Biochemist: The target is a bacterial protein containing a PD(D/E)XK endonuclease domain, and the binder is a 91-residue minibinder.

Target sequence: MKLDGQIVGNAGLYFTCYQLSLLGWNVMPTARNARGIDVVAYSGDGKKYIGVQVKALSKRAPVPLGKTLDKVMGDFWVIVNKVSIDPTAFILTPDKVRQLAHRGEKEGRVSFWLQPNAYDVDEFRGAWSRIGRGDSGS

Starting design: MSREERELRRAARRLLRAVREVAREQGSDEAEDVLDDLEELEDEARRGGAGRREVRFLERAARAFFSDHPGVEEAFPRESRRFIRAIRRLR

Here is the predicted structure of the unmutated complex.
Amino acid sequence: MKLDGQIVGNAGLYFTCYQLSLLGWNVMPTARNARGIDVVAYSGDGKKYIGVQVKALSKRAPVPLGKTLDKVMGDFWVIVNKVSIDPTAFILTPDKVRQLAHRGEKEGRVSFWLQPNAYDVDEFRGAWSRIGRGDSGS
Amino acid sequence: MSREERELRRAARRLLRAVREVAREQGSDEAEDVLDDLEELEDEARRGGAGRREVRFLERAARAFFSDHPGVEEAFPRESRRFIRAIRRLR
């Protein structure tokens, strides 16, 4: 039986929180009423804060970004696909998401998507180390 | 019902299922808008016969859908191409 989409979203969020915790971050999921940052994390010394957007998918699928790229924000952007079977994360930045976004346009109407061929690549796969450690005072 | 009509219905359902999965998981307003319009288009494909007028109407409706949601054809290329081809085969 397939998971409900809200539960898929929660699973991807908790997976991301787990991984950030392993890197030593103090992790605070946000209230789920914003289209923006899903996780705020701060370092052990309190001097660094990061914002993370999380997109969870039950399988390999395109991610809709909207009619503008204005909602692409934060310090890091995480896609977790296959969340209920074999969760695989792809770690990007908002700048990279905007760079890779596929722009559709017809008769003045615009939409943006992040295609699997753009995000499901070795550069981003499992690349949690790009976020850095929250306990890295050393 | 002809082979072409069965294929049209299969292609419409496949595209709808692909988009519904994303909308259900993402919860984005954009995906919900696409889904609402596509549900209407799929319903038209299912209800419509293979008459010349019905096929012409469906082709116009599909063109309007892809025009209103310009990224969908590129986001779901296999499903979109299959659906467009299925409509053309009824012409």

How does this design sit on the target?

Structural biologist: Every structure and outcome here is a computed prediction, with no experimental check. On the binder's first helix, E21, V22, E25 and Q26 meet the target's stretch from A56 to P64. A binder loop carrying P70, G71, E74, A75 and F76 lies against the target's P62 and its residues between H102 and Q115. The binder's D29, E30 and D68 form salt bridges with target R35, K71 and R109, respectively.

Biochemist: What happens with A75P? That loop alanine packs against the target's P62 and W113.

Structural biologist: The calculation strongly disfavors it, and the variant has no reliable bound pose. Proline is also nonpolar, but its ring restricts the backbone and removes an amide hydrogen, which may distort the loop.

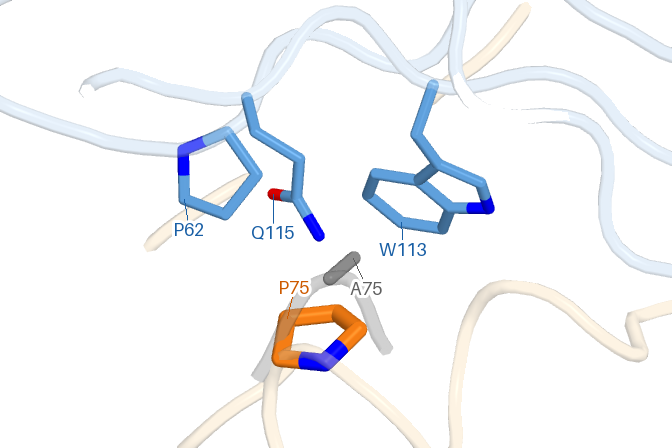
A75P beside target P62, W113 and Q115, with the old side chain in gray, the new one in orange and target residues in blue. Only one of the repeated predictions is pictured each time, with dashes for its possible hydrogen bonds; the text counts only contacts that most of the models share.

Biochemist: And P77R? This proline in the binder's fourth helix makes no lasting contact with the target.

Structural biologist: That swap is favored, giving a new best design so far. The arginine has no steady target contact either. Elsewhere, binder E30 gains a hydrogen bond to target S111, while binder E74 loses its backbone bond to target Q115. Removing proline might let the adjoining loop settle differently, but the contacts offer no clear explanation.

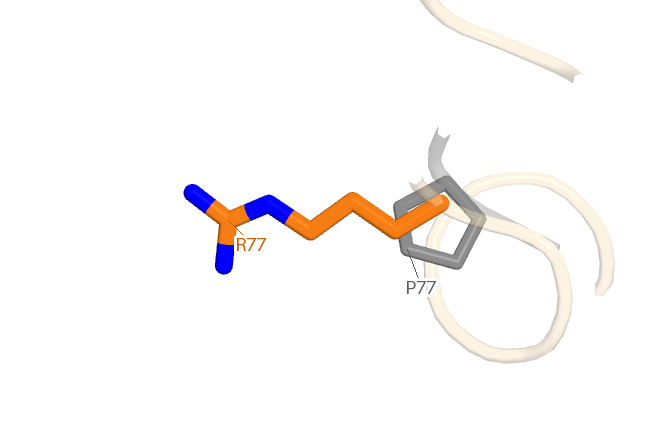
P77R, with no target residue near enough to be drawn.

Biochemist: With R77 carried forward, what about E30A? This second-helix glutamate lies against target G66 and S111, hydrogen bonding to S111 and the backbone of G66.

Structural biologist: It is heavily disfavored, with no dependable placement of the binder. Alanine is short and has no polar side-chain group, so lost reach and hydrogen bonding are plausible causes.

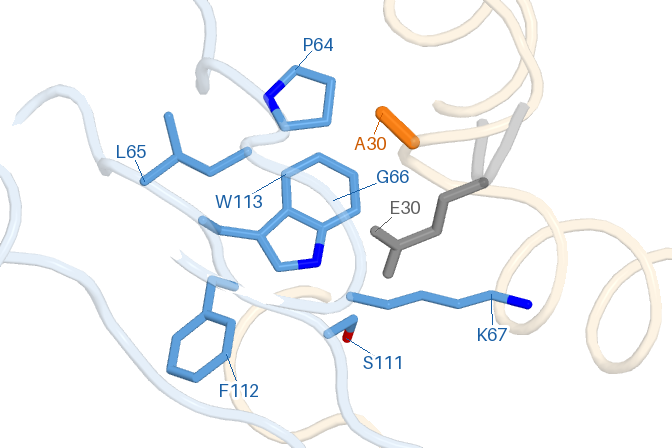
E30A near target P64, G66, K67 and S111.

Biochemist: How does P70T fare? The loop proline rests against target G104, E105, K106, R109 and V110, and its backbone hydrogen bonds to target S111.

Structural biologist: The variant is plainly disfavored. Threonine keeps the packing with G104, E105 and K106 but loses the rest, although binder Q26 picks up target L57. Proline's rigid ring probably shapes the loop to fit this surface.

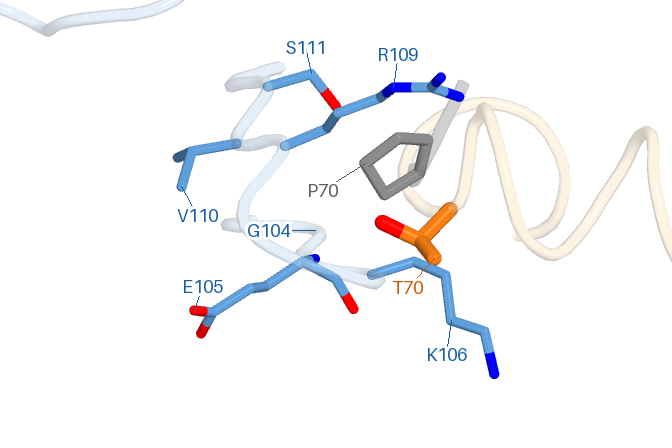
P70T with target G104, E105, K106, R109, V110 and S111.

Biochemist: In the same loop, F76 packs on the target's P62 and W113. What does F76L do?

Structural biologist: The calculation is essentially indifferent, so the best design so far keeps F76. Leucine holds on to P62 but loses W113. Binder Q26 shifts from target A56 and P64 to L57, P62 and V63, and binder E30 loses its bond to target S111. A sizable nonpolar side chain seems to suffice here without an aromatic ring.

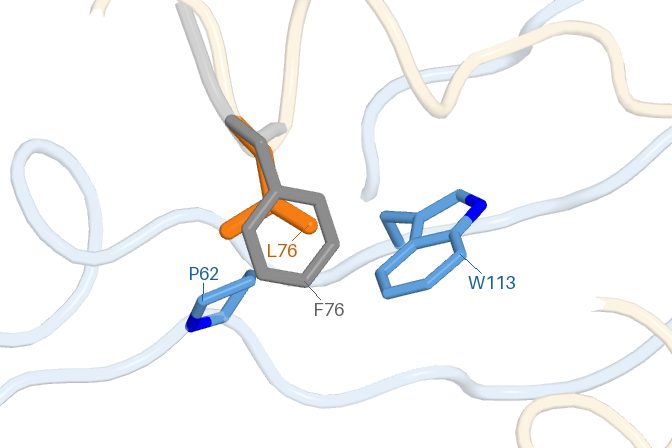
F76L next to target P62 and W113.

Biochemist: What about P70E, replacing the proline that lies along target G104 to K106, R109 and V110 and bonds to S111?

Structural biologist: This one is strongly disfavored, and no convincing pose emerges. The target's K106 and R109 might seem to invite an acid, but its E105 is close too. A flexible, charged side chain probably cannot stand in for the compact ring.

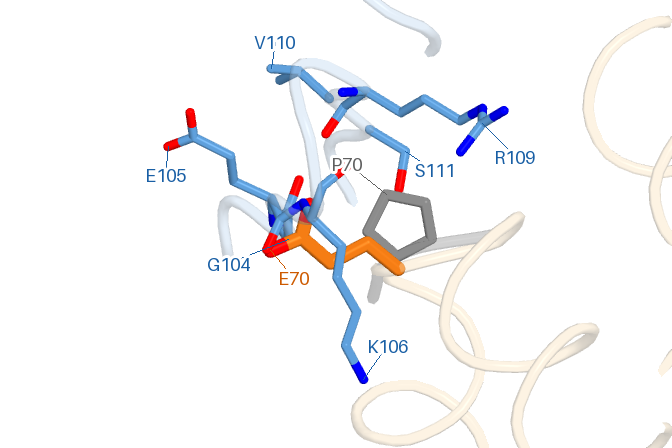
P70E laid onto the earlier design's pose, beside target G104, E105, K106, R109 and S111.

Biochemist: On the first helix, Q26 hydrogen bonds to the backbone of target A56 and packs on target P64. How is Q26F received?

Structural biologist: It is disfavored by a wide margin, leaving the binder's position uncertain. Phenylalanine's side chain cannot hydrogen bond to that backbone, and its ring may be too bulky for the space.

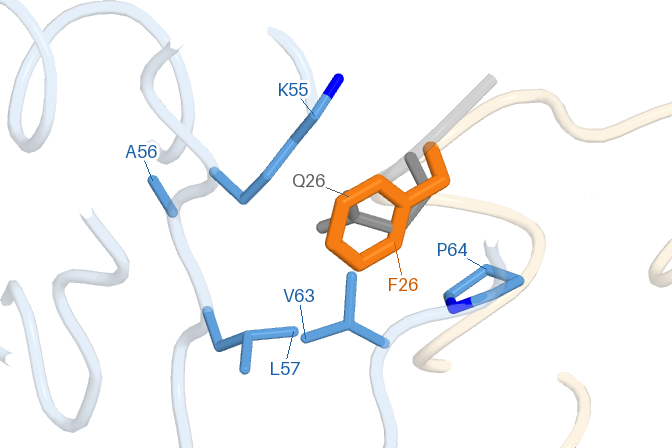
Q26F among target K55, A56, L57, V63 and P64.

Biochemist: And G71Y? That loop glycine only grazes target H102, G104, S111 and W113.

Structural biologist: The calculation weighs heavily against it and finds no reliable pose. Light contact need not mean spare room. Glycine may let the loop approach closely, or adopt a backbone shape that tyrosine resists.

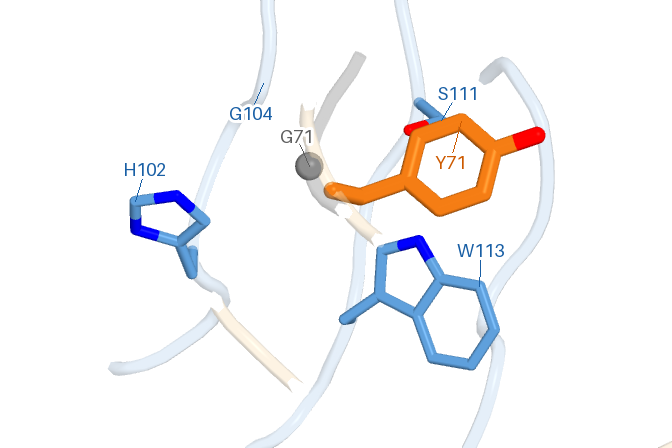
G71Y laid onto the earlier design's pose, near target H102, G104, S111 and W113.

Biochemist: V22, on the first helix, sits against target P64. What comes of V22Q?

Structural biologist: The swap is strongly disfavored, with no well-defined complex. Valine offers a compact nonpolar surface to the proline ring, whereas glutamine likely brings a polar amide where it has no good partner.

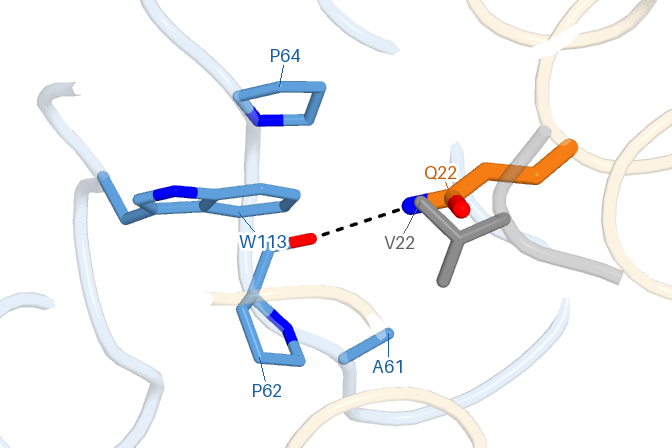
V22Q beside target A61, P62, P64 and W113.

Biochemist: Its neighbor E21 hydrogen bonds to target S58, and both packs and forms a salt bridge with target K59. What about E21H?

Structural biologist: The calculation favors it, and it becomes the best design so far. Histidine keeps only the packing on K59. Binder V22 gains target P62, and binder Q26 trades target A56 and P64 for L57 and the backbone of P62. Binder E30 loses its bond to target S111, so that bond appears dispensable. Exposed salt bridges often contribute little, and the helix may seat better this way, though the contacts do not settle the cause.

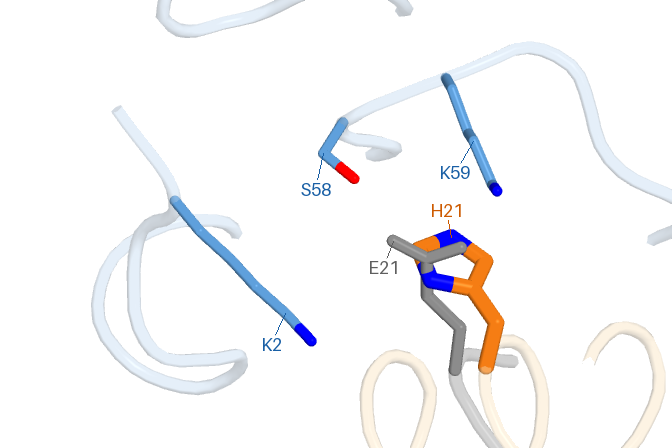
E21H with target K2, S58 and K59.

Biochemist: With H21 and R77 in place, how does F76N do, at the phenylalanine that meets target P62 and W113?

Structural biologist: It is sharply disfavored, and the binder cannot be placed with confidence. Since leucine is tolerated, the likely problem is that small, polar asparagine covers this nonpolar patch poorly.

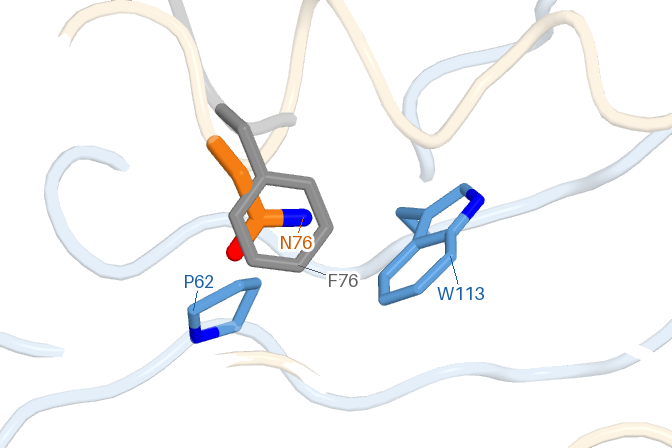
F76N next to target P62 and W113.

Biochemist: A31, on the second helix, just brushes target P64. What does A31L give?

Structural biologist: A variant favored by the calculation, which takes over as the best design so far. Leucine packs against both P64 and W113 of the target. Binder Q26 returns to target A56 and P64, leaving L57, P62 and V63. The larger side chain probably fills space that alanine leaves open, extending the nonpolar patch met by binder V22, A75 and F76.

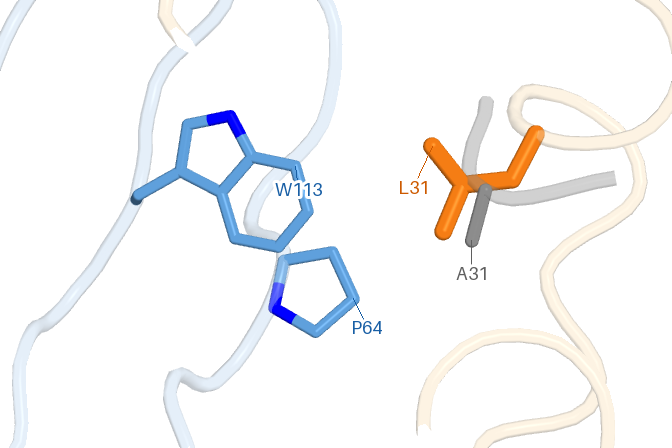
A31L beside target P64 and W113.

Biochemist: L31 now joins H21 and R77. What about H69F, at a loop position with no persistent target contact?

Structural biologist: It is strongly disfavored. Phenylalanine makes no steady contact either, so the interface does not account for the result. Histidine may help support the binder's own loop, but that is conjecture.

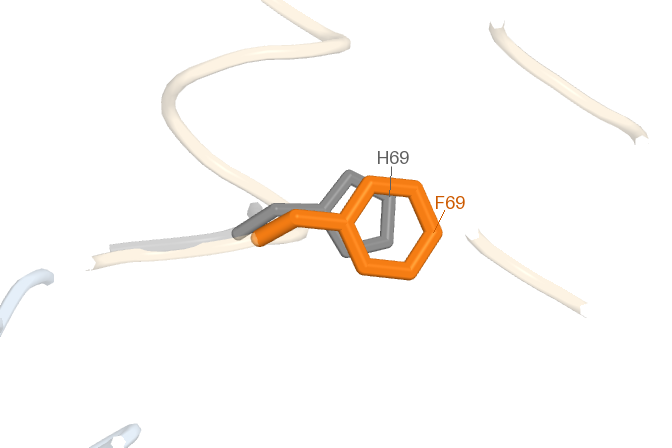
H69F, with no target residue close enough to show.

Biochemist: Farther along that loop, E74 packs on target H102. How does E74P turn out?

Structural biologist: The calculation disfavors it by a large margin. Proline keeps H102 and adds a backbone hydrogen bond to target Q115, and binder E30 gains packing on target G66. However, binder P70 loses its backbone bond to target S111. The added ring may pull the loop out of line, at a cost the new contacts do not repay.

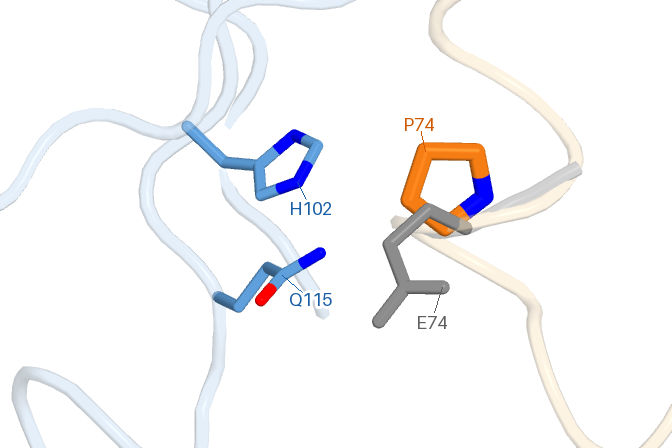
E74P with target H102 and Q115.

Biochemist: On the first helix, E25 packs against target V8, L57 and S58, and hydrogen bonds to both the backbone and side chain of S58. What happens with E25Y?

Structural biologist: It is heavily disfavored and yields no trustworthy pose. Tyrosine can hydrogen bond, but its hydroxyl on a bulky ring is unlikely to reproduce the way a carboxylate holds S58.

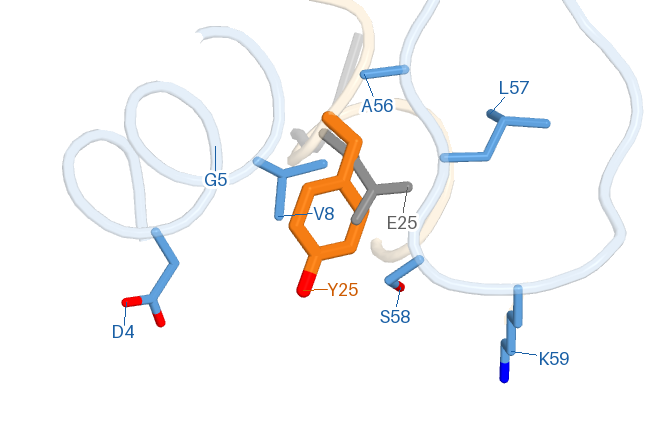
E25Y near target G5, V8, L57 and S58.

Biochemist: And E25M, which puts a side chain of similar length at that site by target V8, L57 and S58?

Structural biologist: That is strongly disfavored too. Methionine packs on target G5 and V8 but loses L57 and all contact with S58. Nonpolar packing apparently cannot replace the glutamate's hydrogen bonds.

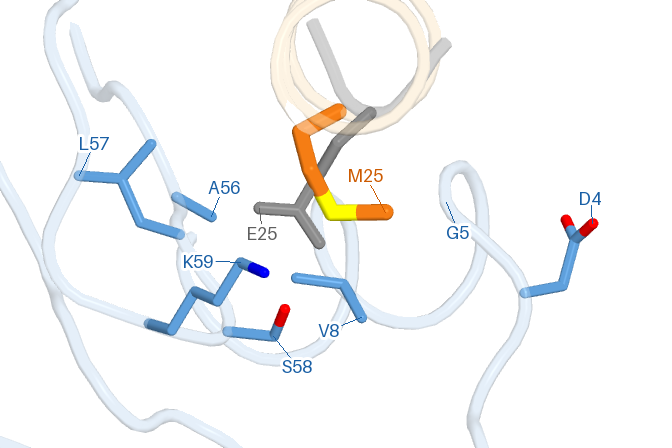
E25M near target G5, V8, L57 and S58.

Biochemist: What about E25R, exchanging the acid that bonds to target S58 for a base?

Structural biologist: The calculation comes down hard against it, with no settled pose. Arginine's side chain donates hydrogen bonds where glutamate's accepts them, so it probably mismatches S58. The target's nearby K2 and K59 may also repel it.

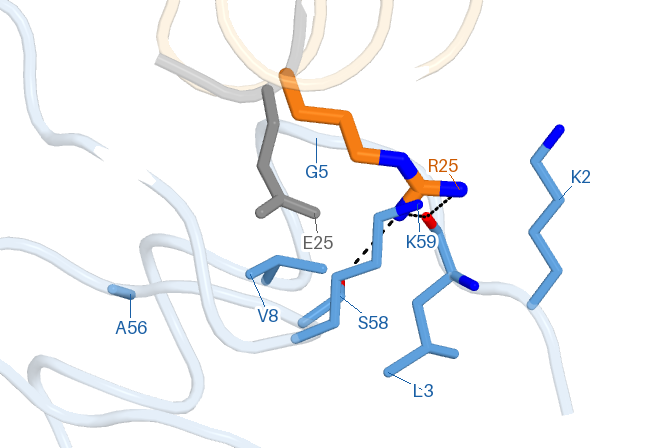
E25R among target K2, G5, V8, S58 and K59.

Biochemist: In the best design so far, P70 packs on target G104, E105, K106 and R109, with its backbone bonded to target S111. What does P70D do?

Structural biologist: The swap is strongly disfavored. Aspartate only skims G104 and E105. Binder S28 and E30 gain packing on target P64 and G66, and the salt bridge to target R109 passes from binder D68 to D33. Binder L31 loses target P64, and binder S67 loses target K106. Together with threonine and glutamate, this suggests that the proline keeps the loop seated, and with it other parts of the interface.

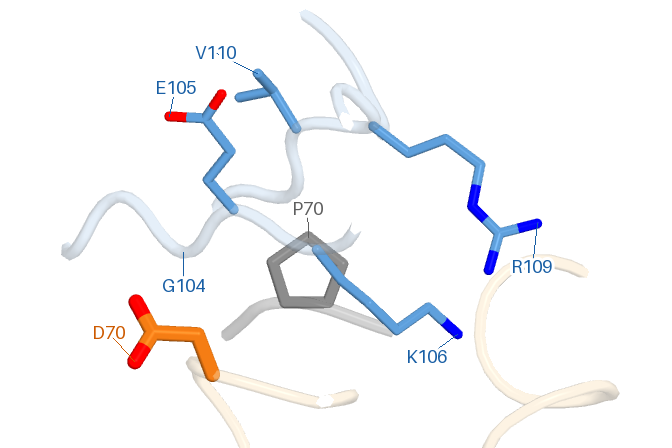
P70D with target G104, E105, K106, R109 and V110.

Biochemist: And E25P, at the glutamate that lies against target V8 and L57 and bonds to S58?

Structural biologist: It is disfavored by a wide margin, without a credible pose. Like the other replacements here, proline lacks the carboxylate, and it may also bend or break the helix.

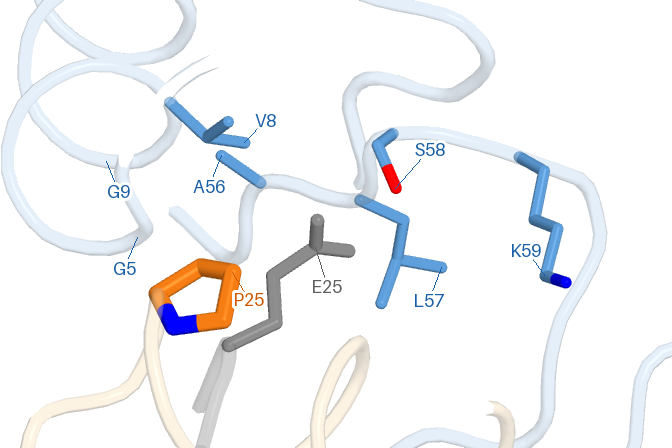
E25P near target V8, A56, L57 and S58.

Biochemist: Which design is best overall?

Structural biologist: The one carrying P77R, E21H and A31L. The calculation strongly favors it over the start, and its predicted interface is confident, though real binding remains unknown.

Final design: MSREERELRRAARRLLRAVRHVAREQGSDELEDVLDDLEELEDEARRGGAGRREVRFLERAARAFFSDHPGVEEAFRRESRRFIRAIRRLR

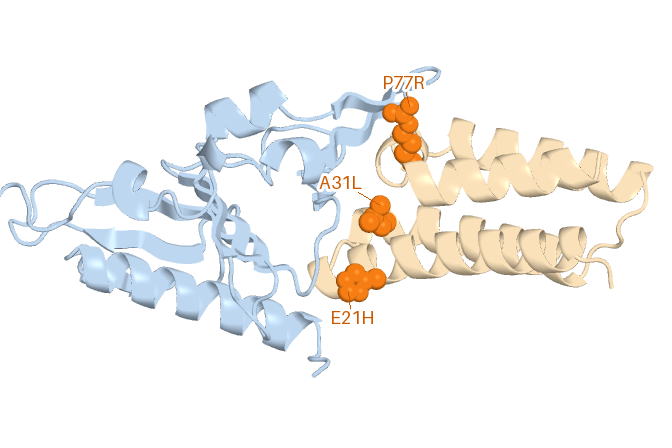
The whole final complex, with the target pale blue, the binder pale orange and side chains that differ from the start as orange spheres.

Biochemist: So what does this target want from a binder?

Structural biologist: The predictions favor nonpolar cover over the target's P62, P64 and W113, supplied by binder V22, L31, A75 and F76. Leucine is preferred to alanine at binder position 31 and is about equal to phenylalanine at 76, while polar amides at 22 or 76 are disfavored. Beside that patch, they favor precise hydrogen bonding, from binder E25 to target S58 and from binder Q26 to the target's backbone. Glutamate outperforms every alternative tried at 25.

They also favor keeping the binder loop's shape, with P70 against target G104 to K106 and bonded to S111, glycine at 71, and E74 against target H102. At the edges, binder H21 packs on target K59 with no need for a salt bridge, and binder D68 pairs with target R109. Even without steady target contacts in the final design, the binder does better with arginine than proline at 77, histidine than phenylalanine at 69, and, in an earlier comparison, glutamate than alanine at 30. The predictions argue against bulky aromatics at binder positions 26 and 71, acids at 70, and new prolines at 25, 74 or 75.